An antibody Fv against an EthD domain-containing protein

The starting design is an antibody Fv that sits across a helix and a neighboring strand of its target, an EthD domain-containing protein from Actinomycetes. Every structure and binding outcome here is predicted, and none is measured.

Target: MTARGLLIVLSDPAQGADEDEFNRWYSAVHAPEMVERGAAVSFRRLHASGVPLAPGIPELPSYAAVYEIEADTVEDVEAIQQRLDETKHLKRGMSSTLDLSSVRAAFYLPVG

Starting design: VH: EVQLVQSGAEVKKPGSSVKVSCKASGYTSKVSFFSWVRQAPGQGLEWMGEILLNLGLPYYAQKFQGRVTITADESTSTAYMELSSLRSEDTAVYYCARRIIRFSENETYWGQGTLVTVSS VL: NFMLTQPHSVSESPGKTVTISCTRSSGSIGGNSVQWYQQRPGSAPTTVIYRDSDRPSGVPDRFSGSIDSSSNSASLTISGLKTEDEADYYCQSTDSSGLDWVFGGGTKLTVL

This is the structural model for those sequences.
């Protein structure tokens, strides 16, 4: 069984956007497309609690999408990137409810 | 092979509720939706709502908001649809449909249908 | 919200070709995937086309789907008609959010 990595994507809805529309689109359309495009095998959606870990720690975007990815190595991540490039025709487009500039994302691999 | 097996036909009185189940078997998927669609006698297909199985998040058609509850049990791959305050116009065949999502796959499979008859 | 309009009925002879249209009243037909379902009398629907033009396993290649952005419509084409093709056919897409399903009114295909 391949050790699993994660793709973690933090984002905010666009200024003034309908937050319910953002979350419905993200959970029912956007995240499932990442699975259909072969980037992930599953996902979870979470929102920031609003409770800081400690005073003075900068805030992150309000929503997290956490994708399980089949990756143990950098080469595995590069293969995922290539599959995303090869499947961009399956992507229907981004919702205007997403603040694209807020996106902070990274692939994480198992420690060890 | 994907199979969806629904609970059996029901006869209900006006004002009561019905709960229909839909169990998936033969194929497992980590990401799937269960949709509920009904068809009144001689009529077309009408979407009622759906649930994303892995998140447990239901979405309802506006027409049924407040009367329908869609739930799921991920461990058994079973979805449920409960319709309350039944009226005679709710007489229909109720279908579940499962949309399975994985790499290069986004297909919909249908259950056999459950006839719900609402009469006094 | 939007509507998907289909002809109420179409008929054609065995061996010939029929095309069933599905016109979207607002928003682009190409903005959301179109599915086609076949429903024989007394039976549950089955999928014959998904994602505009893809065929599920077991559906013969004489069934094809297409999109015409100039008329804002989708089409199901059945060539080499057989008597077992006699059924009701429904198109389906989603609203701009990608969540809510909308069905066409259905088309009764008669094979004479």
């Amino acid at each position: 069984m391949t050790a699993r990595g994660l793709l973690i994507v933090l984002s905010d809805p666009a200024q003034g956007a309908d937050e319910d529309e953002f979350n419905r689109w993200y959970s029912a359309v956007h995240a499932p497309e990442m699975v259909e495009r072969g980037a992930a095998v599953s996902f979870r959606r979470l929102h920031a609690s609003g409770v800081p870990l400690a005073p003075g720690i900068p805030e992150l975007p309000s929503y997290a999408a956490v994708y399980e990815i089949e990756a143990d190595t950098v080469e595995d991540v590069e293969a995922i990137q290539q599959r995303l490039d090869e499947t961009k025709h399956l992507k229907r487009g981004m919702s205007s409810t997403l603040d694209l500039s807020s996106v902070r994302a990274a692939f994480y691999l198992p420690v060890g | 092979e994907v199979q969806l097996v629904q609970s059996g036909a029901e006869v209900k009185k006006p004002g009561s509720s019905v709960k229909v189940s839909c169990k998936a078997s033969g194929y497992t998927s980590k990401v799937s939706f269960f949709s509920w669609v009904r068809q009144a006698p001689g009529q077309g297909l009408e979407w009622m709502g759906e649930i994303l199985l892995n998140l447990g998040l239901p979405y309802y058609a506006q027409k049924f908001q407040g009367r329908v509850t869609i739930t799921a049990d991920e461990s058994t791959s079973t979805a449920y649809m409960e319709l309350s305050s039944l009226r005679s116009e709710d007489t229909a065949v109720y279908y579940c449909a499962r949309r399975i999502i994985r790499f290069s796959e986004n297909e919909t499979y249908w259950g056999q249908g459950t006839l719900v008859t609402v009469s006094s | 919200n939007f509507m998907l309009t289909q002809p109420h009925s179409v008929s054609e002879s065995p061996g010939k070709t029929v095309t069933i249209s599905c016109t979207r009243s607002s928003g682009s037909i190409g903005g959301n995937s179109v599915q086609w379902y076949q429903q024989r009398p007394g039976s549950a629907p089955t999928t014959v086309i998904y994602r505009d033009s893809d065929r599920p396993s077991g559906v013969p290649d004489r069934f094809s789907g297409s999109i015409d952005s100039s008329s804002n419509s989708a089409s199901l084409t059945i060539s080499g008609l057989k008597t077992e093709d006699e059924a009701d056919y429904y198109c389906q897409s989603t609203d701009s959010s990608g969540l809510d399903w909308v069905f066409g009114g259905g088309t009764k295909l008669t094979v004479l």

Numbering is sequential along each chain. Binder residues carry VH or VL, and unmarked residues are the target's. The first two VH loops meet the strand around F43, while the third covers the helix end around E36. VL reaches R24, E36, L90 and R92. Each step is compared with the baseline, the best design so far.

VH N54 hydrogen-bonds to the F43 backbone, and VH N106 to E36. Can VH N54W/N106H out-bind the baseline? No, it is predicted to fall far short. No reliable bound arrangement emerges. Larger rings may disrupt both hydrogen bonds, but this step cannot separate their effects.

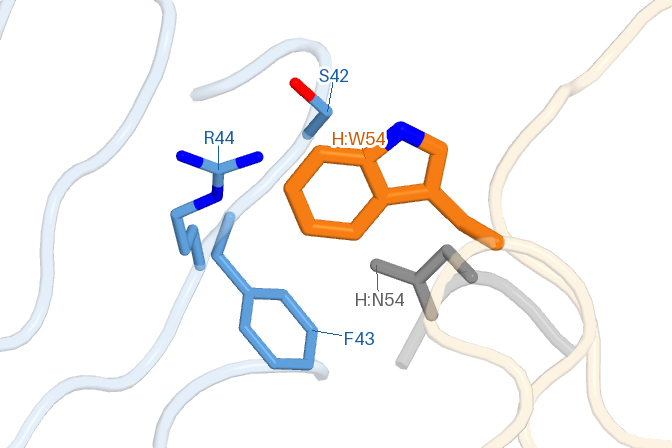
VH N54W is shown near S42, F43 and R44, with the old side chain gray, the new one orange and target residues blue. Only one of the repeated predictions is pictured each time, with dashes for its possible hydrogen bonds; the discussion ignores those that don't recur across predictions.

The VL G30 backbone and VL S33 both hydrogen-bond to R92. Is VL G30A/S33P an improvement or a regression? Neither; predicted binding is on par. The alanine makes no lasting contact, while the proline rests against R92. The two bonds seem dispensable, or perhaps the new packing compensates for them.

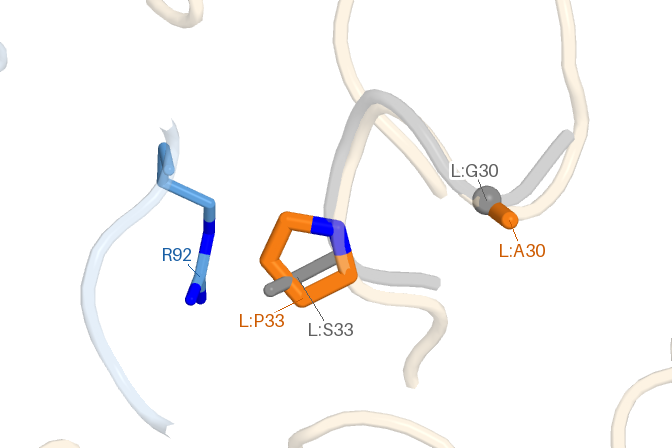
VL G30A/S33P is shown beside R92.

VH R99 grazes A28, and VH I101 nestles against P32, V35 and E36. What happens to binding with VH R99T/I101L? Predicted binding drops sharply, and the Fv cannot be placed with confidence. Leucine branches differently and may fit the helix poorly, or the arginine may have supported the loop's shape.

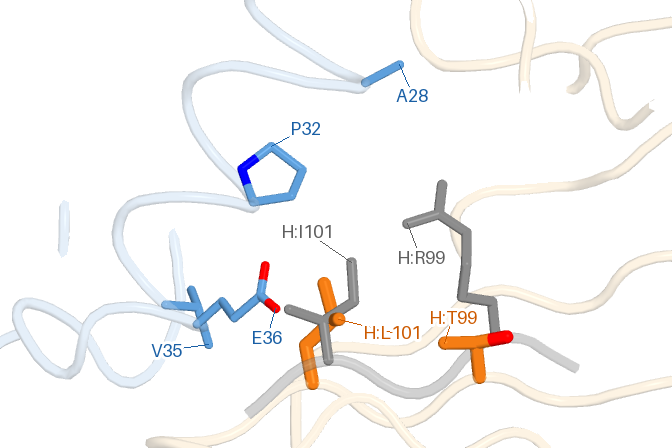
VH R99T/I101L is shown with A28, P32, V35 and E36.

VH L55 lies against F43, while VL G31 only brushes R92. Can VH L55V/VL G31N beat the baseline? No, the prediction is a tie. The shorter valine leaves F43 and just reaches S27, the asparagine still only brushes R92, and VL L99 loses its packing against A28. The leucine's contact therefore appears to contribute little.

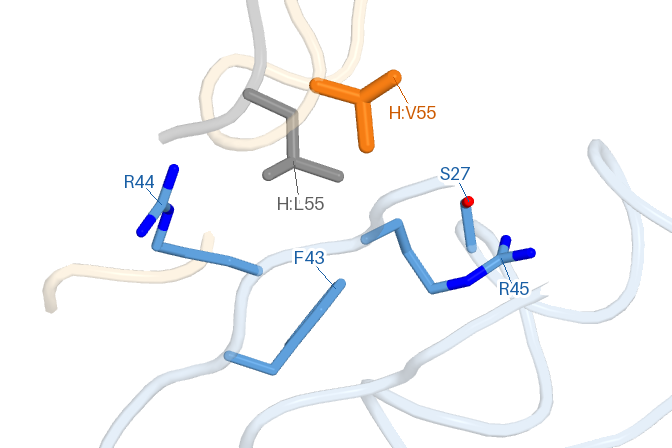
VH L55V is shown with S27, F43, R44 and R45.

VH F33 covers A28 and P32, and VL D52 forms a salt bridge with R92. Is VH F33L/VL D52I an improvement or a regression? A large predicted regression, with no trustworthy pose to inspect. Losing a broad ring against the helix, losing a charge pair, or both could be responsible.

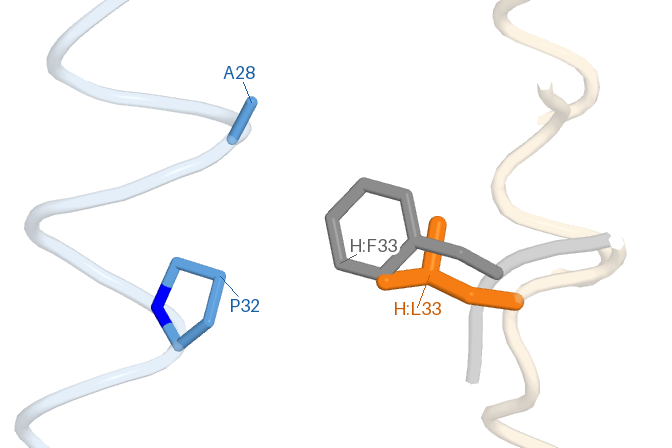
VH F33L is overlaid on the baseline's pose beside A28 and P32.

VH K30 rests on S42 and forms a salt bridge with E68, while VH L55 meets F43. What does VH K30Y/L55N do to binding? Computed binding stays about the same. Tyrosine keeps the S42 contact without the salt bridge, and asparagine merely skims S27. Neither lost interaction seems essential, and the starting design remains the baseline.

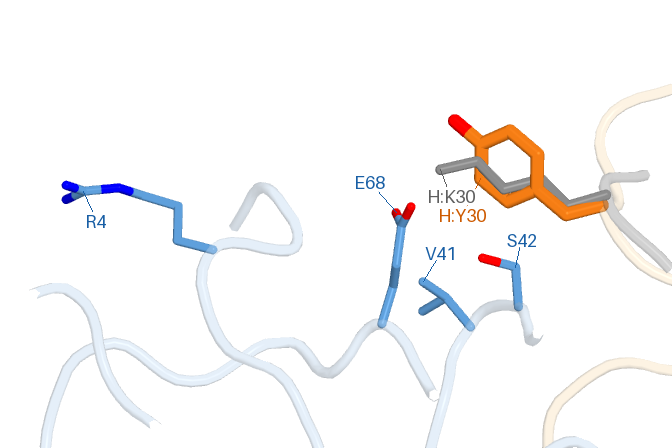
VH K30Y is shown with R4, V41, S42 and E68.

VH N54 bonds to the backbone of F43, the residue VH L55 leans on. Can VH N54H/L55E out-bind the baseline? Yes, it is predicted to, and both mutations carry forward. Histidine keeps the hydrogen bond and adds packing against F43. Glutamate lies along R44 and forms a salt bridge with it, while VH V31 gains contact with S42. The pair probably complements the strand better in shape and charge, though neither mutation can be credited alone.

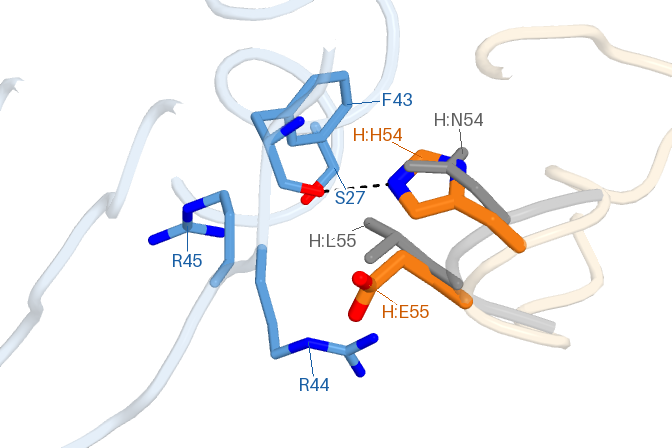
VH N54H/L55E is shown with S27, F43, R44 and R45.

VH I101 contacts P32, V35 and E36, and VH F103 spans R37, G38 and R83. Is VH I101V/F103L an improvement or a regression? A regression in predicted binding. Valine retains the isoleucine's partners, but leucine only grazes the stretch from V35 to G38. That points toward the missing ring.

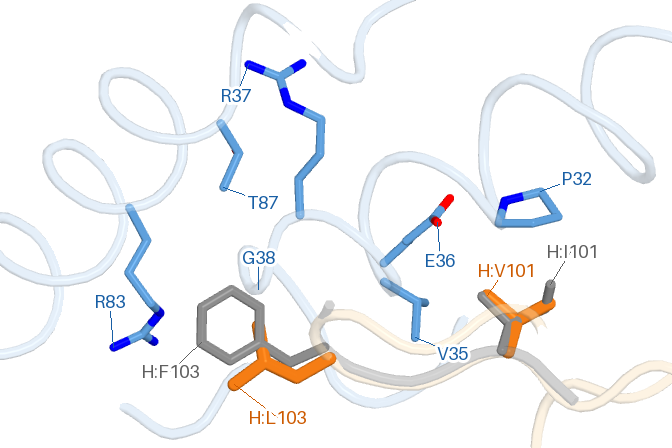
VH I101V/F103L is shown with P32, V35, E36, R37, G38 and R83.

What happens with VH F103L alone, which replaces the ring lying against R37, G38 and R83? Predicted binding decreases. Leucine again makes only glancing contacts, so this mutation is sufficient for a loss. A flat aromatic face likely suits the exposed glycine and long arginine side chains better than a short, forked one.

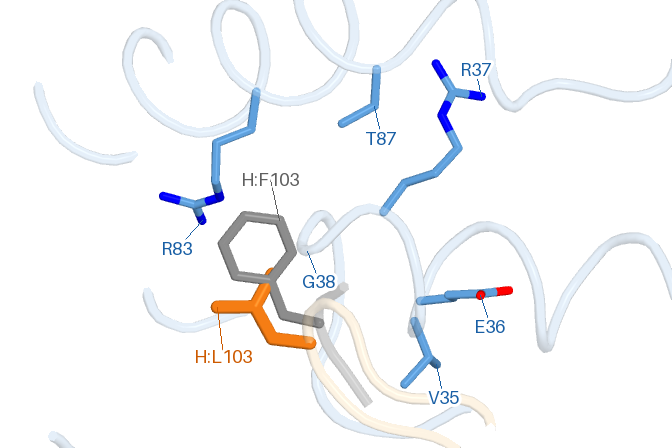
VH F103L is shown with V35, E36, R37, G38, R83 and T87.

VH H54 bonds to and rests against F43, while VH I101 sits on the helix. Can VH H54W/I101N outdo the baseline? No, its predicted binding is far weaker, and no dependable complex emerges. Tryptophan may forfeit the backbone bond, while asparagine brings a polar amide to nonpolar P32 and V35.

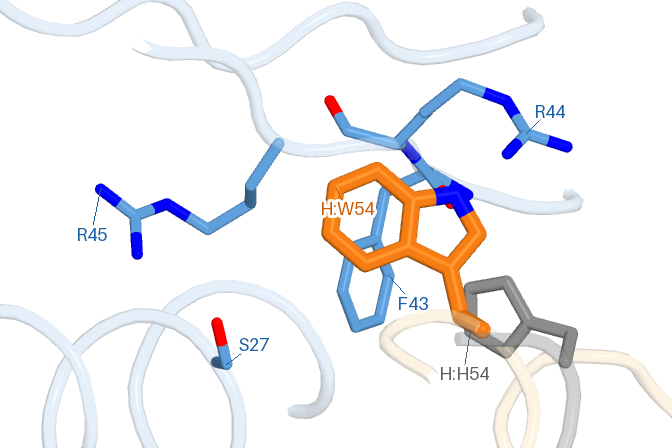
VH H54W is overlaid on the baseline's pose near S27, F43, R44 and R45.

Is VH H54W by itself, replacing the histidine bonded to F43, an improvement or a regression? A predicted regression, though milder than the pair's. Tryptophan lies against R44 instead of F43, the hydrogen bond disappears, and VH V31 loses S42. The larger ring probably cannot align its donor with the backbone. The comparison also suggests that VH I101N adds damage of its own.

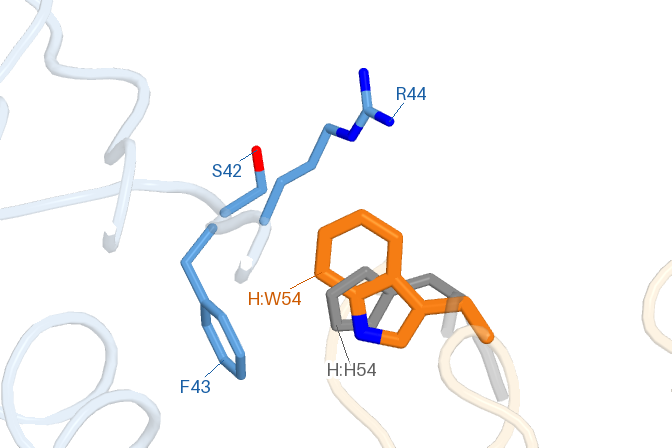
VH H54W is shown with S42, F43 and R44.

VL S33 hydrogen-bonds to R92. What happens to binding with VL S33Y? Predicted binding increases, and the mutation joins the baseline. Tyrosine lies against R92 and hydrogen-bonds to the L90 backbone. The earlier proline also packs against R92, so the advantage plausibly comes from a broader ring carrying a hydroxyl within reach of L90.

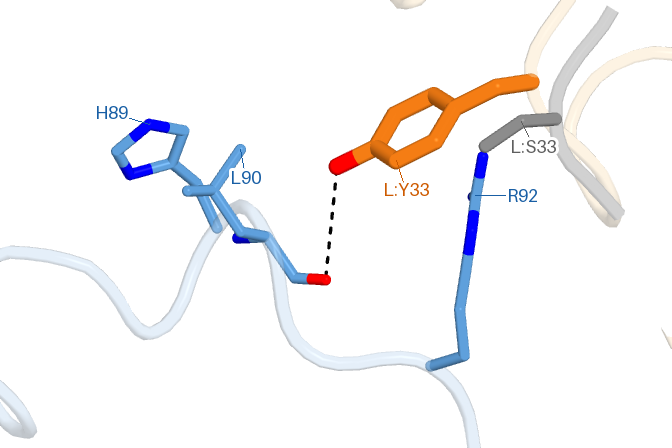
VL S33Y is shown with H89, L90 and R92.

VH L53 has no persistent target contact, and VH S104 shares a backbone-to-backbone hydrogen bond with E36. Can VH L53V/S104N out-bind the baseline? Yes, according to the prediction, and both mutations are kept. Valine likewise finds no stable partner and asparagine preserves the same bond, so the contacts do not explain the gain.

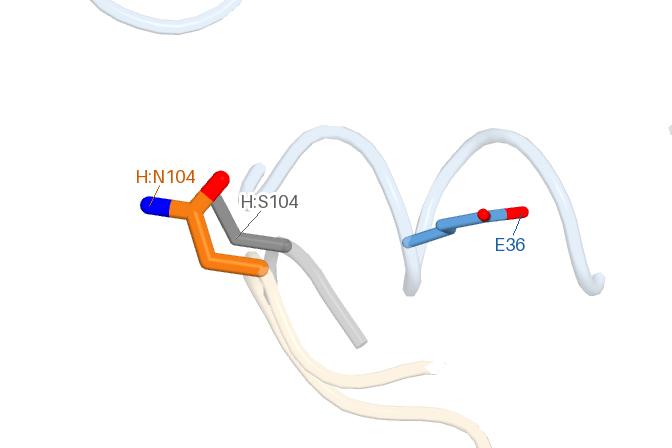
VH S104N is shown beside E36.

VH V31 fits against V35, S42 and F43. VL Y33 now lies against both L90 and R92 and bonds to the L90 backbone. Is VH V31Y/VL Y33W an improvement or a regression? A large computed regression. The new VH tyrosine retains only S42, and the tryptophan keeps the packing but lacks the hydrogen bond. VH K30 loses S42 and E68, and VH L52 loses F43. Salt bridges appear from VH E50 to R24 and VH R99 to E36, and VL L99 meets W25. Added bulk may tilt the Fv away from the strand, but neither mutation is tested alone.

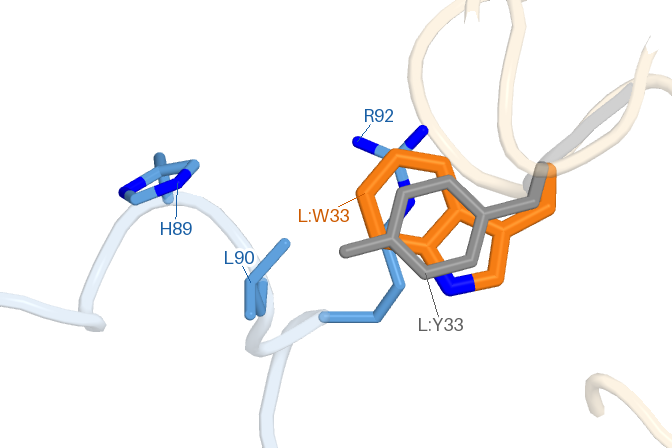
VL Y33W is shown with H89, L90 and R92.

The best design overall carries VH L53V/N54H/L55E/S104N and VL S33Y. It is predicted to bind far better than the start, with a confidently modelled interface. In this complex VH E55 still lies against R44, although their salt bridge is absent, as is the starting design's bridge from VL D100 to R24.

Final design: VH: EVQLVQSGAEVKKPGSSVKVSCKASGYTSKVSFFSWVRQAPGQGLEWMGEILVHEGLPYYAQKFQGRVTITADESTSTAYMELSSLRSEDTAVYYCARRIIRFNENETYWGQGTLVTVSS VL: NFMLTQPHSVSESPGKTVTISCTRSSGSIGGNYVQWYQQRPGSAPTTVIYRDSDRPSGVPDRFSGSIDSSSNSASLTISGLKTEDEADYYCQSTDSSGLDWVFGGGTKLTVL

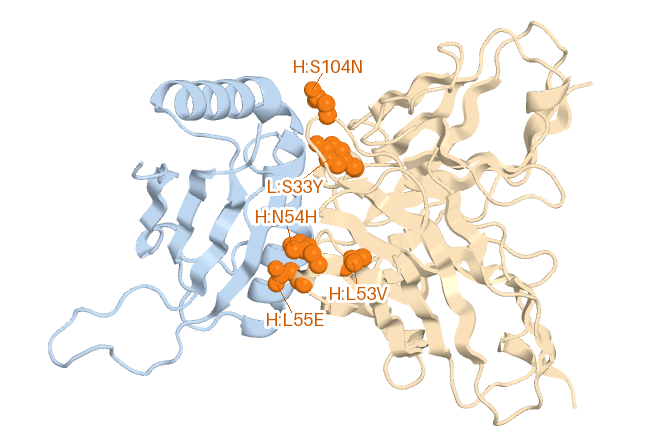
The whole final complex is shown with the target pale blue, the binder pale orange and side chains that differ from the start as orange spheres.

Along the target's strand, the predictions favor a compact hydrogen-bond donor at VH 54 for the F43 backbone, with histidine doing best alongside glutamate at VH 55 near R44. They favor an aromatic ring at VH 103 over R37, G38 and R83, and tyrosine at VL 33 to engage L90 and R92. VH V53 and VH N104 are favored as a pair, for unclear reasons.

On the weaker evidence of paired mutations, they also favor keeping nonpolar VH V31, VH F33 and VH I101 against the helix, polar VH N106 at E36, and acidic VL D52 at R92. The salt bridge to E68 looks optional. They disfavor tryptophan at VH 54 and leucine at VH 103, probably a polar residue at VH 101, and possibly extra bulk at VH 31.